A nanobody against a bacterial DUF2283 domain-containing protein

The starting design was a 119-residue nanobody that sat against its target, a bacterial DUF2283 domain-containing protein, using CDR2, CDR3 and one face of its framework.

Target sequence: MKAEYDKETDTLTITLRNARVKESDEVRPGVIADFGYDGGVVGFEILQASKVVEQADEWSRGDSSDIDGQTARSK

Starting nanobody: QLQLVESGGGLVQPGGSLRLSCEASGFIFSEYNMYWYRQAPGKQRELVAFITIGGGRNYADSVKGRFTISRDNAKNTVYLQMNSLRPEDTAIYYCAKRSNYIWDRKNYWGKGTPVTVSS

Co-folded model of the target and the binder:
């Protein structure tokens, strides 16, 4: 599981699996679900992430997706 | 080479309409979701709408009911019909293609087409 922040668009991408995105849908305001060719979810994109999540700049560092305690988060 | 060329922007009065077009080349257009973003001065680029490979349409709350996205795969073109325009819609509008790899969701931008909504 990996999280990356894009400063240009203020978007946080959460990767669940390394797969191609086939289809996407904004399942809640500001939350896009990305689906693969098997129909399963491959990730999420959080829009306006700086307004929703504290310390968004931690995710611009390469280790934000693997912050300590991630064994509880990787599922 | 990959190119996205937007057109249709301009100056319009509040309540007016504009239709933006984005002609794409250099990739298999029908295999990608297509996106419209906008950027006002001093702000980050904001997702306005996107249309999926299967024709699913998604809109930011700020434009729902006023904007309509569509695509024509035979012409490699994505459109944004903008109705009931407001001064807050003033921005440079960018067509975008995004990588289909979830952990490398790069944006590939056009040059943008400016839209000004003012009396």

All structures were computed, and the binding outcomes were predicted from them rather than measured. Numbering ran sequentially along each chain, not by an antibody scheme.

In the binder's CDR3, I102 lay against target T15, V21, D34, V42 and G43, R98 formed a salt bridge with target E45, and R105 paired with target D34 and E45. CDR2 met target E23, S24, E26 and I32, while the framework covered the target's K7 to D10 stretch and its L47. Each step mutated the parent, meaning the best design so far.

The first mutation, I102M in CDR3, was predicted to enhance affinity. Methionine kept the isoleucine's packing partners, and its backbone gained hydrogen bonds to target T15 and the backbone of target A19. Binder R105 also settled against target T13. The flexible side chain may have let the loop seat more closely. This variant became the parent.

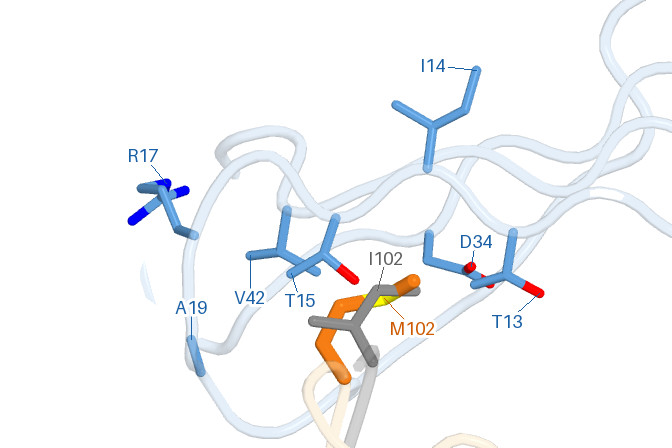
I102M near target T15, A19, D34 and V42, with the old side chain gray, the new one orange and target residues blue. These views use one predicted model apiece and draw its polar contacts as dashes; the text counts only contacts that most of the models share.

With N107W in CDR3, the modelled affinity seemed higher than the parent's. Asparagine had only grazed target D6 and T9, whereas tryptophan hydrogen-bonded to both and packed against target T9 and T11. An indole offers a broad surface and a donor NH, which probably suited this polar patch. The pose also shifted, bringing binder Y35 onto target E45 and L47 and costing some framework contacts with target E8 and D10. The mutation was kept.

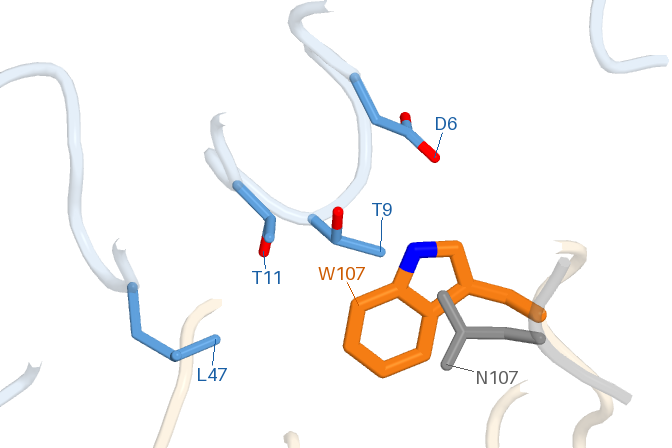
N107W with target D6, T9, T11 and L47.

If tested, F50I in CDR2 would be expected to come out about level with the parent. The phenyl ring had covered target E26, G30, I32 and L47, and isoleucine reached only I32 and L47. This suggested that the hydrophobic pair was the useful part of the contact and did not require a ring. The parent kept F50.

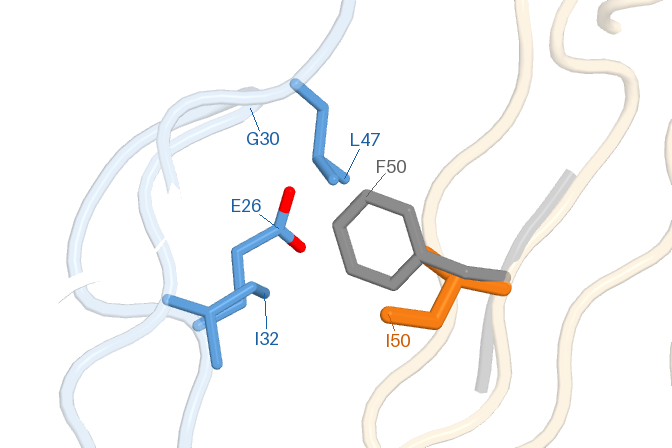
F50I with target E26, G30, I32 and L47.

The next change was M102V, and its predicted effect was a far looser hold on the target. Valine still packed against target T15, A19 and V42 and added N18, but it lost V21. Binder Y101 also came away from target R20. New hydrogen bonds along CDR3 apparently could not make up for the shorter reach, and methionine stayed.

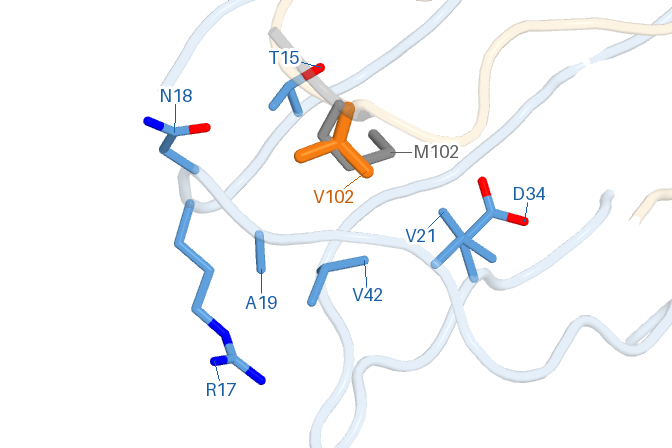
M102V with target T15, N18, A19, V21 and V42.

After M102T, the modelled interface was plausibly about as stable as before. Threonine also lost target V21, but its hydroxyl hydrogen-bonded to the backbone of target R17 and A19. Since threonine and valine are similar in shape, these bonds probably repaid the lost packing, and branching alone could not explain the valine result. The parent was unchanged.

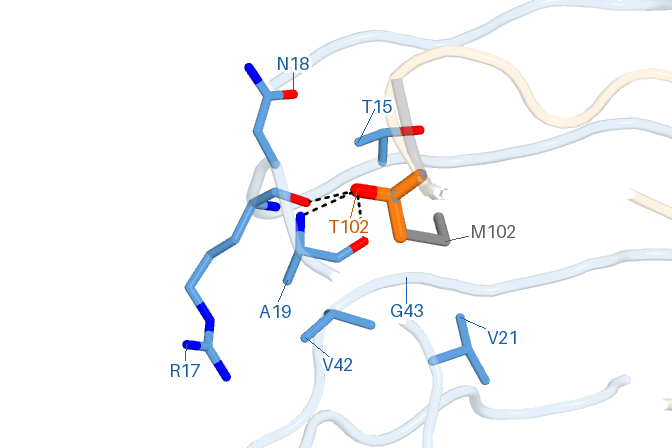
M102T with target T15, R17, A19, V21 and V42.

Once G54V was placed in CDR2, the binder was predicted to bind far more loosely. Glycine and valine both merely brushed target S24 and D25, so the contacts did not explain the loss. The loop may have needed a backbone conformation that glycine adopts more easily than other residues. Glycine was retained.

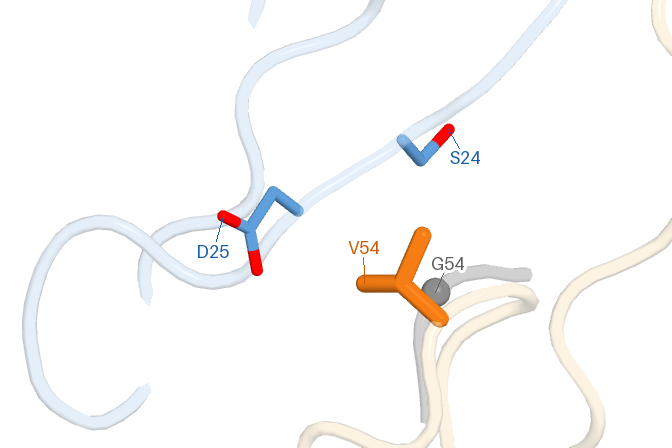
G54V with target S24 and D25.

The CDR1 mutant N33S was computed to reduce affinity sharply. Asparagine had hydrogen-bonded to target S24, which the shorter serine hardly reached. Binder Y35 also lost target E45 and L47, although some framework contacts returned. Asparagine's length seemed to matter both for its own bond and for the seating of nearby residues, and serine was dropped.

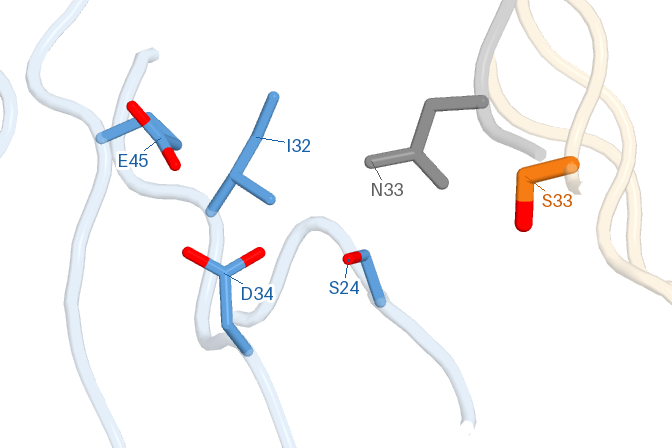
N33S with target S24, I32, D34 and E45.

For Y35S, also in CDR1, the predicted affinity appeared lower than the parent's. Tyrosine had hydrogen-bonded to target E45 while resting against target L47, and serine made no lasting contact. Both carry a hydroxyl, but presumably only tyrosine held it far enough out to meet the carboxylate. The parent stood.

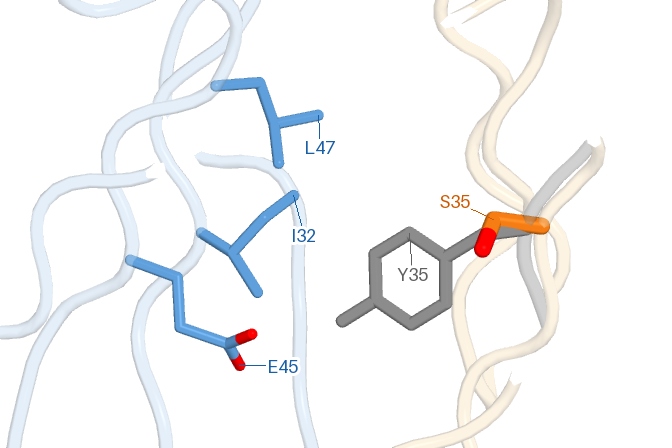
Y35S with target I32, E45 and L47.

In a test, Y35H would be expected to fall behind the parent. Histidine likewise made no stable contact with the target. Taken with serine, it suggested that neither a small polar group nor a shorter ring could replace tyrosine's combination of reach, packing and hydrogen bonding. Y35 remained.

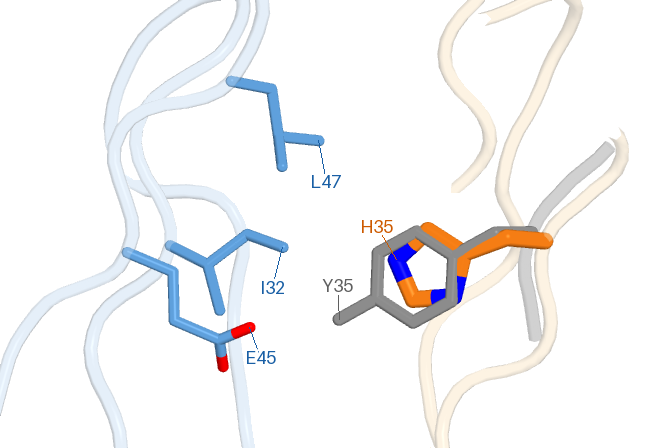
Y35H with target I32, E45 and L47.

The change N100D in CDR3 left the binder's computed hold much looser. Aspartate kept the backbone hydrogen bond to target V21 and gained a salt bridge with target R20, but no longer packed against V21. Carboxylates are costly to pull out of water, and this target was rich in acidic residues, so the charge may have cost more than the bridge returned. It was not kept.

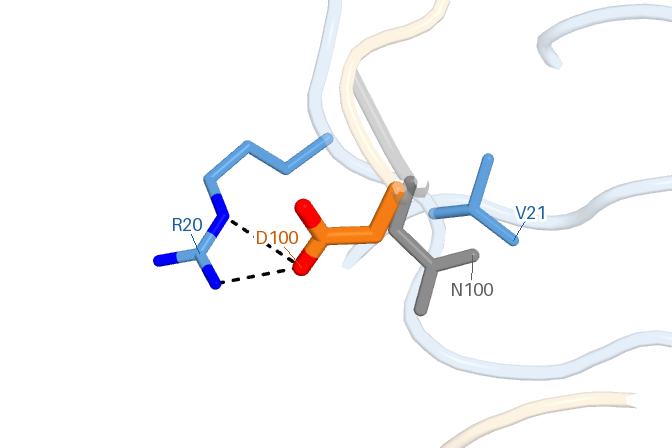
N100D with target R20 and V21.

With W103E in CDR3, the predicted interface looked about as stable as the parent's. Tryptophan had lain against target N18 and A19, and glutamate kept only N18. The large ring therefore seemed to contribute little, and a negative charge was tolerable at this spot. With no gain, tryptophan stayed.

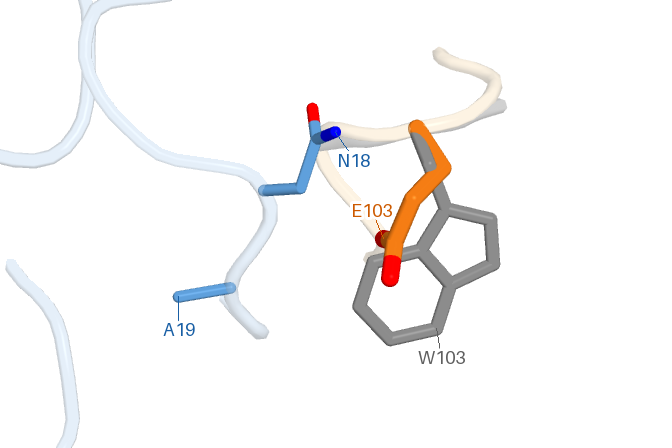
W103E with target N18 and A19, the old binder laid onto the new pose.

Once F29V was introduced in CDR1, the binder was predicted to bind more tightly. Neither side chain made steady contact with the target. Elsewhere, however, new hydrogen bonds joined binder N33 to target E45, binder T52 to the backbone of target S24, and the backbone of binder G54 to target E23. The smaller residue may have acted indirectly, by letting CDR1 and CDR2 settle differently. This variant became the parent.

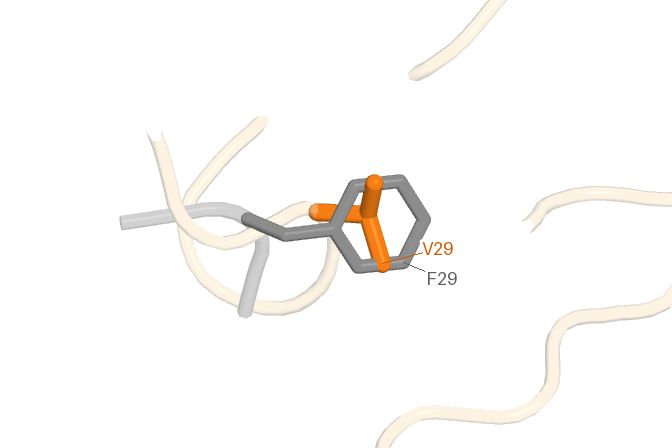
F29V, with the old binder laid onto the new pose and no target residue close enough to be drawn.

The CDR2 mutant T52M was classed by prediction as strongly affinity-reducing. Threonine had hydrogen-bonded to the backbone of target S24 while packing against target S24, D25 and I32. Methionine touched target D25, E26 and I32 but lost that bond, and binder I53 and G54 lost contacts with target S24 and E23, respectively. A small hydroxyl-bearing residue probably let the loop lie close to this strand, and T52 was retained.

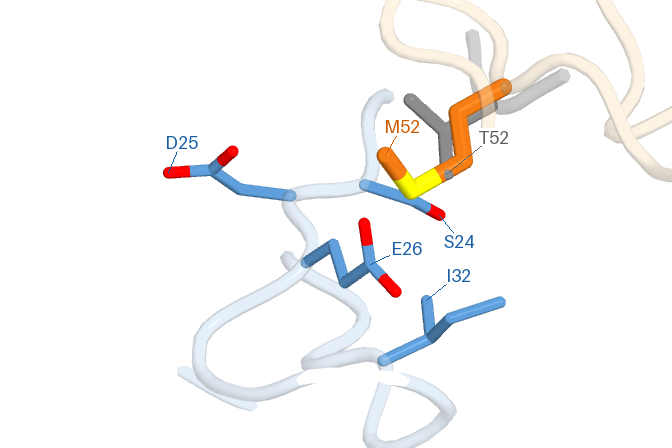
T52M with target S24, D25, E26 and I32.

The computed affinity of the CDR3 variant Y101D seemed far below the parent's. Tyrosine had packed against target R20, whereas aspartate formed no salt bridge with it and only skimmed target N18. The backbone bond between binder N100 and target V21 also vanished. The arginine apparently served better as a surface for a ring than as a charge partner. The mutation was discarded.

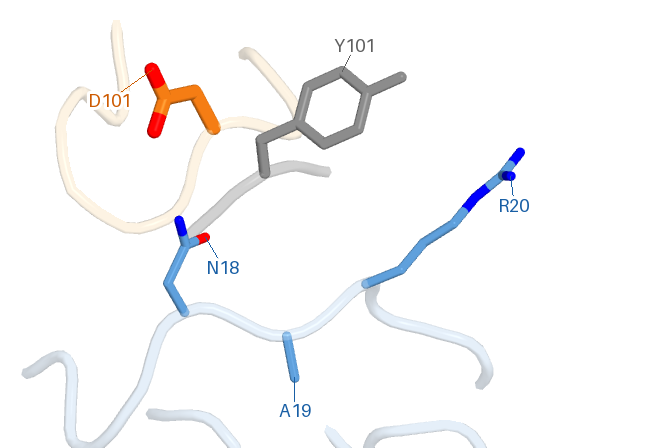
Y101D with target N18, A19 and R20.

Put to a test, G54Y would be expected to finish far behind the parent. In this parent, the glycine backbone hydrogen-bonded to target E23 and S24. Tyrosine instead bonded to E23 through its side chain and packed against target D25, while binder N33 and Y35 lost their hydrogen bonds to the target. As with valine, replacing glycine may have disturbed the loop's shape, and G54 stayed.

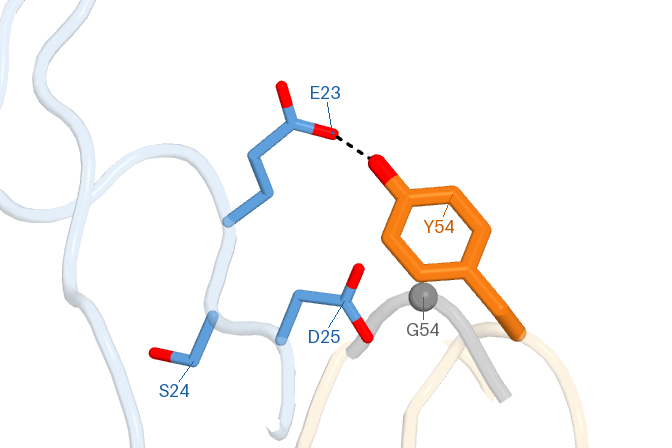
G54Y with target E23, S24 and D25.

The change K106P in CDR3 made the predicted hold far looser. Neither residue engaged the target steadily, but binder W103 moved from target A19 toward K2 and T15, and binder R105 lost its packing against target T13. Proline restricts the backbone and removes its NH, so the harm probably came through loop geometry. Lysine was kept.

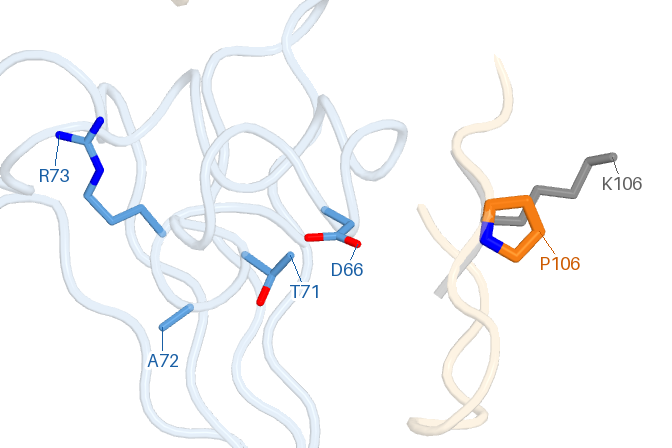
K106P with target D66, T71, A72 and R73.

The best design overall was F29V/I102M/N107W. It was predicted to bind far better than the starting nanobody, and its interface was modelled with confidence.

Final nanobody: QLQLVESGGGLVQPGGSLRLSCEASGFIVSEYNMYWYRQAPGKQRELVAFITIGGGRNYADSVKGRFTISRDNAKNTVYLQMNSLRPEDTAIYYCAKRSNYMWDRKWYWGKGTPVTVSS

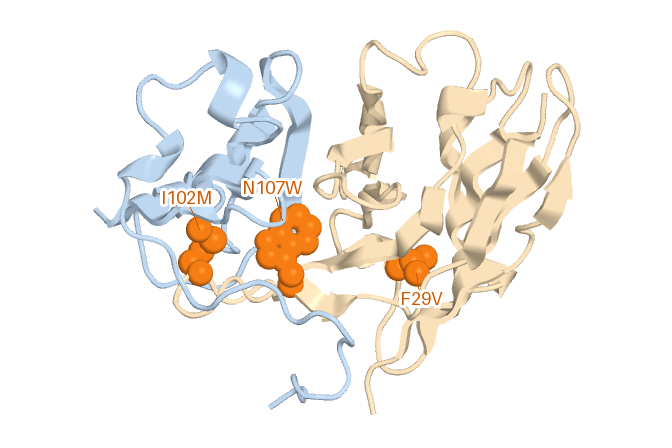
The whole final complex, with the target pale blue, the binder pale orange and the side chains that differ from the start as orange spheres.

In the binder's CDR3, the predictions favored tryptophan at 107 against target D6, T9 and T11, neutral N100 beside target V21, and aromatic Y101 on target R20. Position 102 did best with methionine's reach or threonine's hydrogen bonds. Binder R98 and R105 paired with the acidic patch at target D34 and E45, though neither was varied. In CDR1 and CDR2, the predictions favored N33 and Y35 as hydrogen-bond partners for target E45, compact T52 and G54 along target E23 to D25, a hydrophobic residue at 50 over target I32 and L47, and valine over phenylalanine at 29, away from the interface. Binder position 103 was more forgiving. The predictions argued against shorter side chains at 33 and 35, bulk at 52 and 54, aspartate at 100 and 101, valine at 102 and proline at 106.